Designing a minibinder against a Chitinophagales ribosomal subunit interface protein

The target was the ribosomal subunit interface protein from Chitinophagales, or possibly one domain of it.

Target sequence: MDIIIQSLGFKASDHLEGYIREKLGKLNPSEHVIRANVMLFQGPNRSTPNDYCEIRLEVPGNDHFVKEQSTQFEQSVDSAVNKLQQMLRKQKEKQVDHFQGRHN

Starting minibinder: MRERFREALERFRRALDRKKFEDEEEARAARKAYEALVRIYERGDLRDLEDAAEWLREFLFRAAREGDRELEEILREFFDFFYQ

A model of the two together, with the target as the first chain:
Amino acid sequence: MDIIIQSLGFKASDHLEGYIREKLGKLNPSEHVIRANVMLFQGPNRSTPNDYCEIRLEVPGNDHFVKEQSTQFEQSVDSAVNKLQQMLRKQKEKQVDHFQGRHN
Amino acid sequence: MRERFREALERFRRALDRKKFEDEEEARAARKAYEALVRIYERGDLRDLEDAAEWLREFLFRAAREGDRELEEILREFFDFFYQ
């Protein structure tokens, strides 16, 4: 899996980048993820929660997109990855039904 | 500052003119992103920045996926303007 992390308007710490790669790496063993594009930014109005994480996940046959916000980037990453895991589970269920019809 | 924004806008337009869109939805999104940036240049309204930023993030994802480094750099430059 290729991981691209972009922070807009600030520089993400090594800790935050490492956290993101670790969480996404756990996603990869169960799925055939090609690329994860991660966008970190803060909203313009400075109200909480204001730490945004957008992830576009490239998977064979489909792309998934999530956008999460929390008071800390790590929380936004957690929420985003959790939602991506749910999306991949639902996609896998559809692929199994389709796959069985084609191979059997 | 304003001159650099205009120059980035011109570079973005040229990059879009060179790009071959295979998808009408992609082409429409590109036009909307460009139009939003033109409005920001003309008005300087920070509220327009939020609307434009959503479109630009979409294109930044697409540019990164396609390996289009020139477009990536152009799009990232607009975020430098947005976040001061």

None of these binders was made or tested, and every structure and binding effect described here is a computed prediction.

The first variant carried two mutations in the binder's third helix, aspartate in place of Glu50 and lysine in place of Arg57. Glu50 only grazed the target's Pro44, whereas Arg57 lay against the target's Leu8, Met39 and Phe41 and formed a salt bridge with its Glu54. The variant was predicted to bind more weakly, and it could not be placed on the target reliably. Both mutations kept the charge but shortened the side chain, so reach may have mattered, though neither could be blamed alone. The starting design remained the reference for comparison.

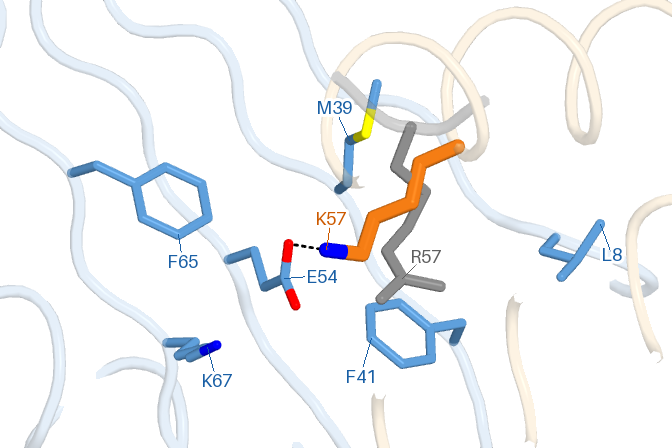
Lysine in place of Arg57 beside target Leu8, Met39, Phe41 and Glu54, with the old side chain gray, the new one orange and target residues blue. Each close-up shows one of several predicted models, with close polar atoms joined by dashes; the description keeps to bonds found in a majority of the models.

Next came glutamine in place of Ala53, a third-helix residue with no lasting contact with the target. This mutation was expected to help, and the variant became the reference. Gln53 made no lasting contact either, although the binder's Ala64 now rested against the target's Ile4. The binder may have settled a little differently, but no direct contact explained the gain.

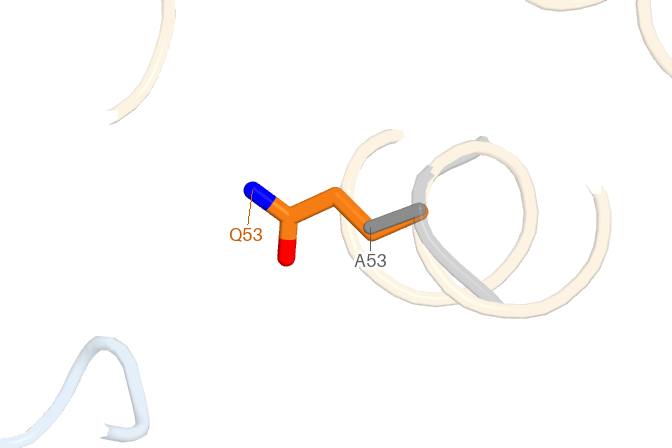
Glutamine in place of Ala53, with no target residue near enough to be drawn.

The following variant put glutamine in place of Leu60 and histidine in place of Arg65. Leu60 sat against the target's Gln6 and Met39, while Arg65 formed a salt bridge with the target's Glu58 and lay against its like-charged Arg35. The pair was predicted to impair binding severely, leaving no dependable bound structure. A polar amide may have suited the methionine poorly, and a shorter, mostly neutral histidine may have given up the salt bridge, but the two effects could not be separated.

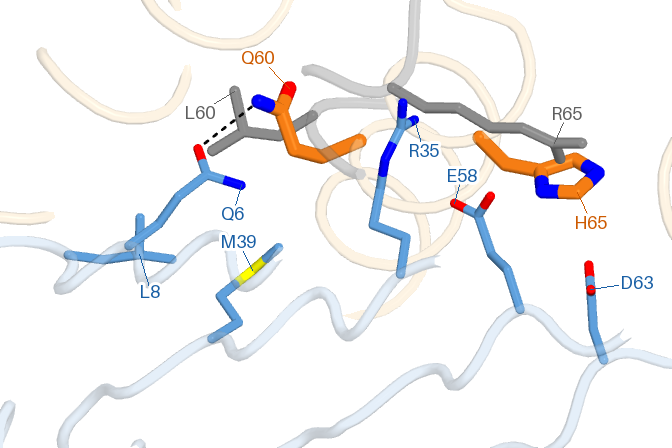
Glutamine in place of Leu60 and histidine in place of Arg65, with target Gln6, Leu8, Arg35, Met39, Glu58 and Asp63.

On the fourth helix, phenylalanine was tried in place of Arg76, which just brushed the target's Gln6. Predicted binding was about the same, so the reference stayed. The ring lay against the target's Gln6 and Leu8, and the binder's Tyr83 reached the target's Gln42, but the contact of binder Ala64 with target Ile4 disappeared. Added contacts did not necessarily make a better design.

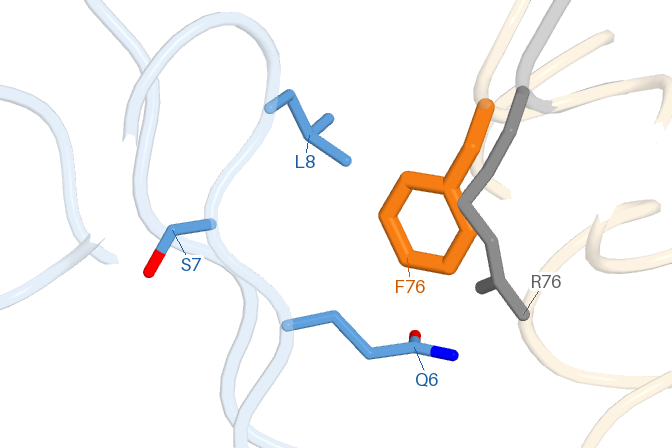
Phenylalanine in place of Arg76, with target Gln6, Ser7 and Leu8.

Back on the third helix came leucine in place of Phe61, whose ring lay across the target's Asn37, Met39, Glu54 and Arg56. This variant was predicted to bind far more weakly, and its position on the target became uncertain. Leucine is also hydrophobic, so the loss suggested a need for the broad, flat ring, which can cover strand side chains and interact favorably with an arginine.

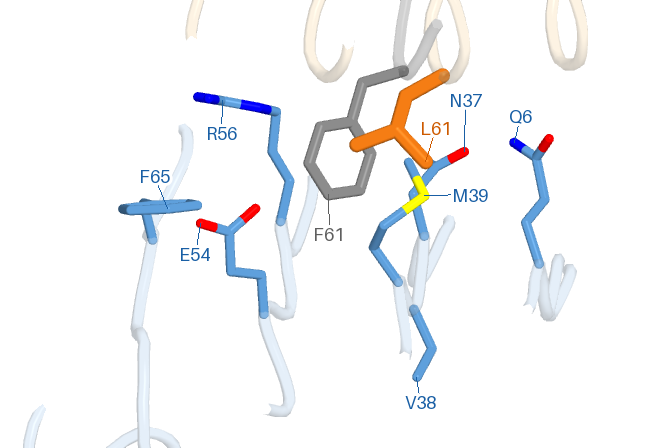
Leucine in place of Phe61, overlaid on the reference pose, with target Asn37, Met39, Glu54 and Arg56 among the residues drawn.

One position earlier, valine went in place of Leu60, the neighbor of the target's Gln6 and Met39. The mutation was expected to hurt badly, and no convincing complex emerged. Valine is shorter and branches close to the backbone, which helices tolerate less well. It probably could not fill the space that leucine had occupied.

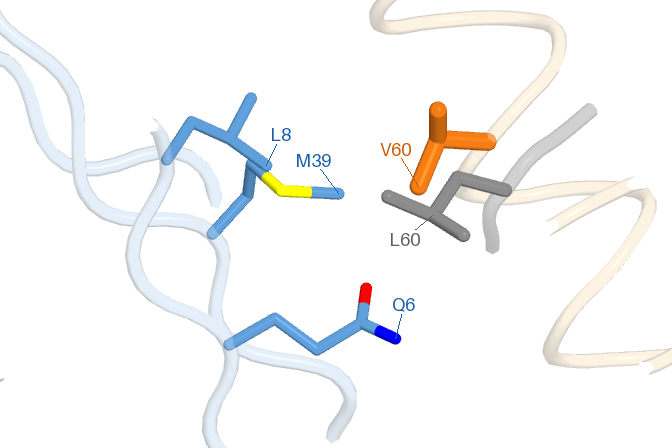
Valine in place of Leu60, with target Gln6, Leu8 and Met39.

Another variant had threonine in place of Arg76, at that glancing contact with the target's Gln6. It was predicted to bind more weakly. Thr76 had no persistent partner, and the binder's Ala64 left the target's Ile4. That second loss had also occurred with phenylalanine at no overall cost, so threonine's short reach or poorer fit to a helix seemed a likelier cause.

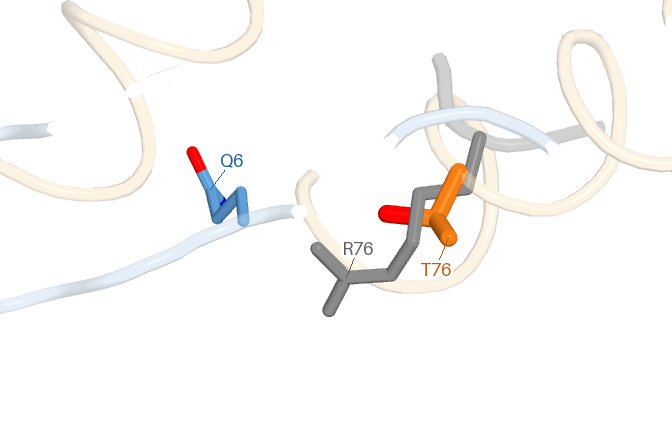
Threonine in place of Arg76, with target Gln6.

Then came tyrosine in place of Arg57, the residue that spanned the target's Leu8, Met39 and Phe41 and paired with its Glu54. This was predicted to impair binding greatly, with no trustworthy placement of the binder. A ring might seem suited to those nonpolar neighbors, but tyrosine is rigid and uncharged. The site appeared to need arginine's flexible stem and charged tip together.

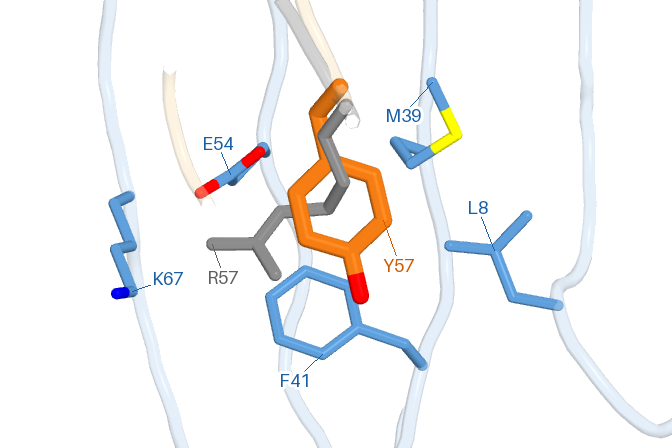
Tyrosine in place of Arg57, overlaid on the reference pose, with target Leu8, Met39, Phe41, Glu54 and Lys67.

Further along the third helix, threonine was put in place of Ala64, which touched the target's Ile4. The variant was predicted to bind more tightly and became the reference, with Gln53 retained. Thr64 kept the Ile4 contact and added a hydrogen bond to the target's Gln6, while the binder's Arg65 no longer sat near the target's positive Arg35. Threonine offers both a methyl group and a hydroxyl, which plausibly matched this meeting of nonpolar and polar surface.

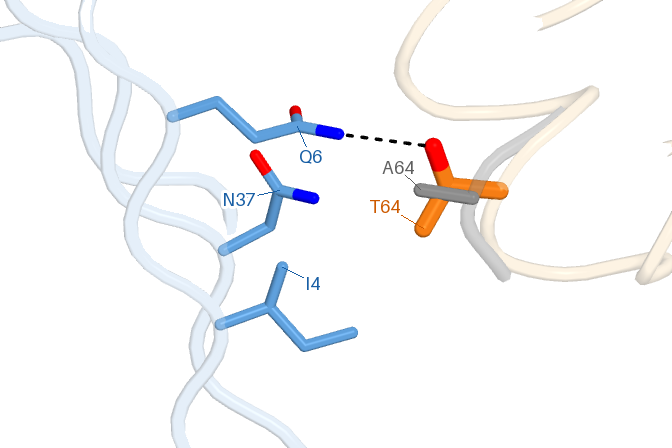
Threonine in place of Ala64, with target Ile4, Gln6 and Asn37.

The next mutation was proline in place of Phe61, which in this reference rested on the target's Asn37, Arg56 and Glu58. It was expected to hurt greatly, and the binder had no well-defined bound position. Like leucine, proline removed the aromatic ring. It also lacks the backbone hydrogen that a helix needs, so it may have distorted the main binding helix.

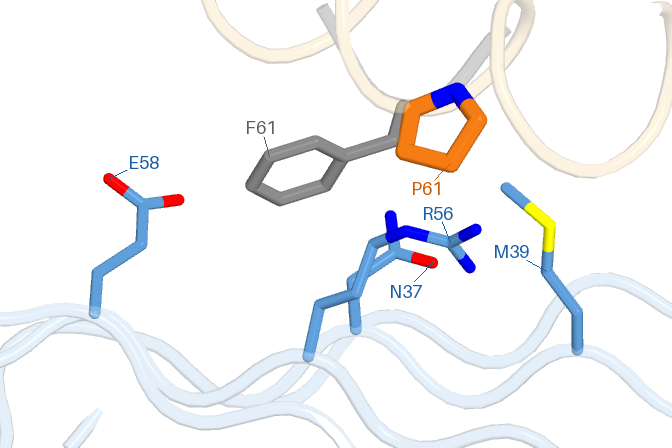
Proline in place of Phe61, overlaid on the reference pose, with target Asn37, Met39, Arg56 and Glu58.

In the fourth helix, methionine was tried in place of Phe79, which leaned on the target's Leu8. Binding was predicted to be weaker. Met79 still touched Leu8, but the binder's Tyr83 shifted onto the target's Phe41, losing its contact with Gly9 and its hydrogen bond to the Gln42 backbone. A flexible chain perhaps held this end of the helix less firmly than the ring had.

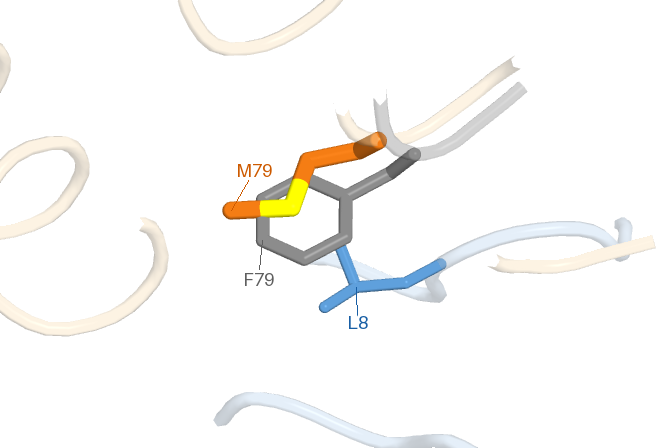
Methionine in place of Phe79, with target Leu8.

Two neighbors then traded side chains, with phenylalanine in place of Leu60 and leucine in place of Phe61. The original leucine touched the target's Gln6 and Met39, and the original ring its Asn37, Arg56 and Glu58. The swap was predicted to impair binding drastically and gave no credible docked structure. Leu61 had already been very costly alone, so this said little about Phe60, except that a ring next door did not compensate.

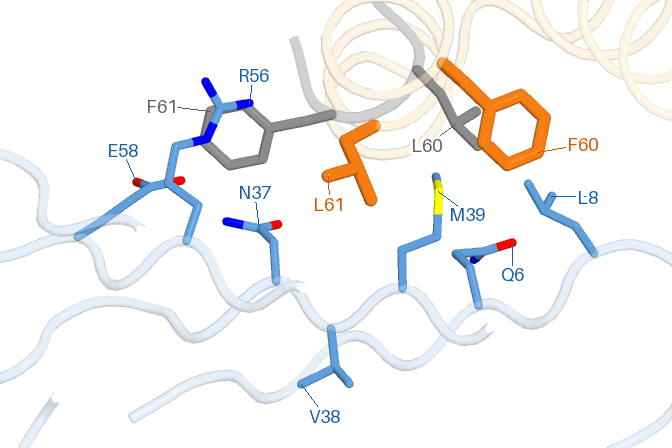
Phenylalanine in place of Leu60 and leucine in place of Phe61, with target Gln6, Asn37, Met39, Arg56 and Glu58 among the residues drawn.

After that came tyrosine in place of Phe79, adding a hydroxyl to the ring beside the target's Leu8. The variant was predicted to bind much more weakly. Tyr79 kept the Leu8 contact, and the binder's Leu60 gained one with the same residue, so the contacts did not explain the loss. One possibility was that the hydroxyl fell in a tight, nonpolar spot without a hydrogen-bonding partner.

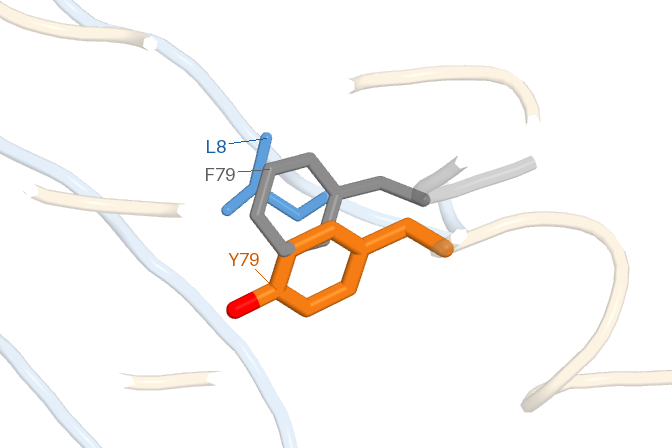
Tyrosine in place of Phe79, with target Leu8.

Lysine in place of Arg57 returned, now with alanine in place of Glu72 on the fourth helix. Arg57 held its contacts with the target's Leu8, Met39, Phe41 and Glu54, while Glu72 only skimmed the target's Gln6. Together the mutations were expected to hurt substantially. Lys57 kept the nonpolar contacts and the salt bridge but no longer nestled against Glu54. Ala72 had no regular contact, and the binder's Arg76 gained a hydrogen bond to the target's Gln6. Both lysine variants had fared poorly, hinting that arginine's broad tip mattered, though lysine was never tried alone.

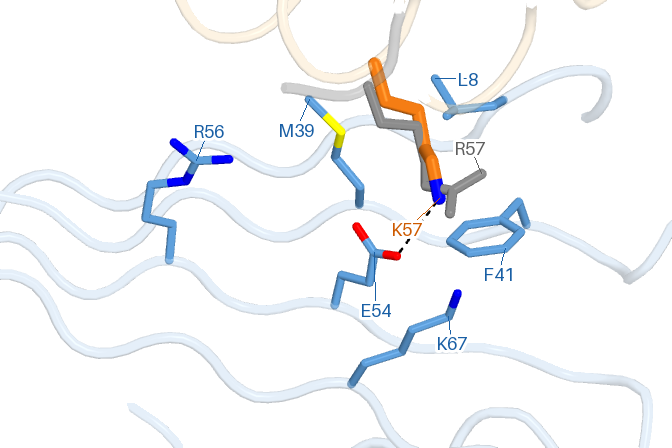
Lysine in place of Arg57, with target Leu8, Met39, Phe41, Glu54, Arg56 and Lys67.

Another pair put asparagine in place of Asp68 and asparagine in place of Tyr83. Asp68 lay in a binder loop with no sustained target contact. Tyr83, at the end of the fourth helix, touched the target's Leu8 and Gly9 and formed a hydrogen bond to the backbone of its Gln42. The pair was predicted to improve binding and joined Gln53 and Thr64 in the new reference. Asn68 still had no target partner, and Asn83 kept only the Gly9 contact. The contacts therefore offered no explanation, and neither mutation could take the credit alone.

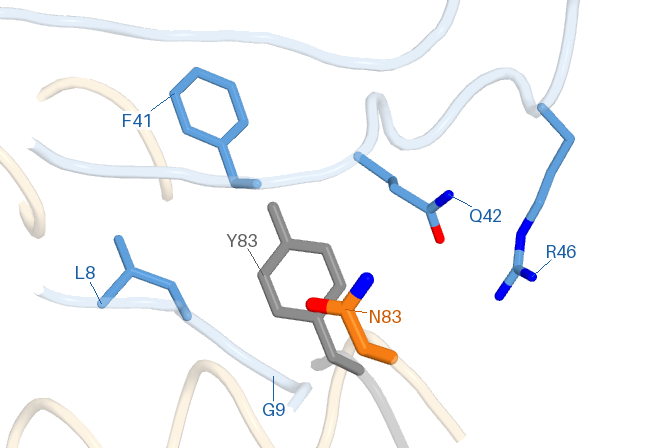
Asparagine in place of Tyr83, with target Leu8, Gly9, Phe41, Gln42 and Arg46.

Leucine was then tried in place of Arg57, still set among the target's Leu8, Met39 and Phe41 and paired with its Glu54. The variant was predicted to bind far more weakly, with no reliable bound arrangement. Leucine could supply nonpolar surface but no salt bridge. As with tyrosine, hydrophobic character alone seemed insufficient.

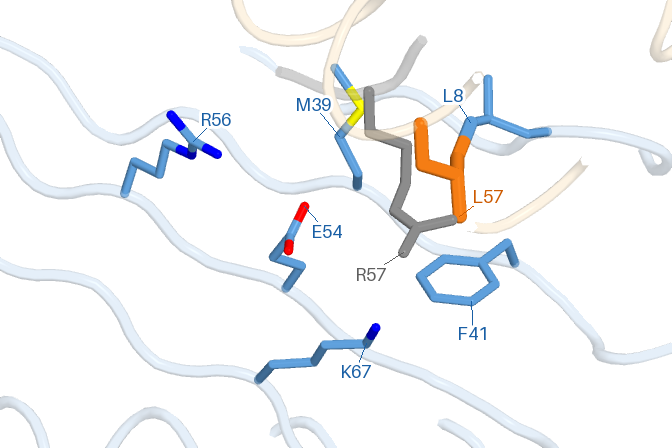
Leucine in place of Arg57, with target Leu8, Met39, Phe41, Glu54, Arg56 and Lys67.

On the fourth helix, lysine went in place of Arg76, which still made only slight contact with the target's Gln6. Predicted binding was essentially unchanged, and the reference was kept. Lys76 lay more fully against Gln6. With arginine, lysine and phenylalanine all comparable and threonine worse, this position seemed to care more about size or helix compatibility than charge.

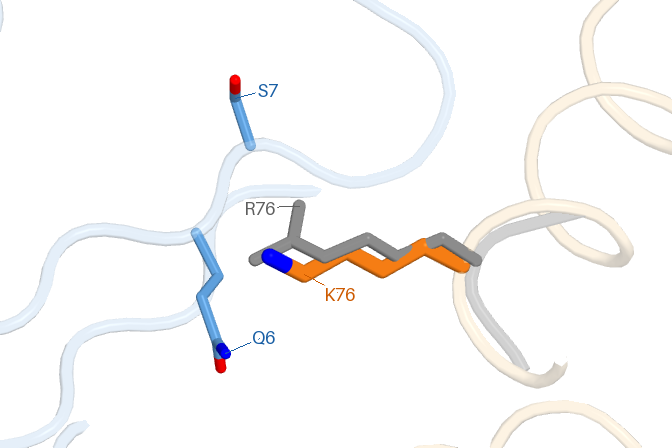
Lysine in place of Arg76, with target Gln6 and Ser7.

The best design overall carried Gln53, Thr64, Asn68 and Asn83. It was predicted to bind far more tightly than the starting design, with a confidently modelled interface.

Final sequence: MRERFREALERFRRALDRKKFEDEEEARAARKAYEALVRIYERGDLRDLEDAQEWLREFLFRATREGNRELEEILREFFDFFNQ

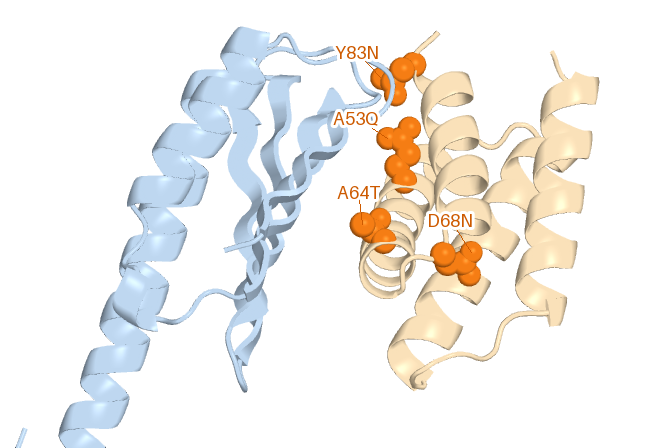
The whole final complex, with the target pale blue, the binder pale orange and the side chains that differ from the start as orange spheres.

For this target, the predictions favored a helix laid across its strands and anchored by binder positions 57, 60 and 61. Position 57 preferred arginine, spanning the target's Leu8, Met39 and Phe41 and pairing with its Glu54. Position 60 preferred leucine against the target's Gln6 and Met39, and position 61 phenylalanine over its Asn37 and Arg56. Threonine at 64 suited the target's Ile4 and Gln6, and phenylalanine at 79 suited its Leu8. Around this core, the final model paired the binder's Glu54, Glu58 and Arg65 with the target's Lys67, Arg56 and Asp63, respectively, although none of those salt bridges was probed alone. Gln53 and the pair of Asn68 and Asn83 were favored for reasons the contacts left open.

The predictions argued against uncharged residues at binder position 57, and less certainly against lysine there. They also disfavored valine at 60, loss of the ring at 61, threonine at 76, and methionine or especially tyrosine at 79. At the core they favored side chains of exactly the fitting shape, since even chemically similar replacements were predicted to weaken binding.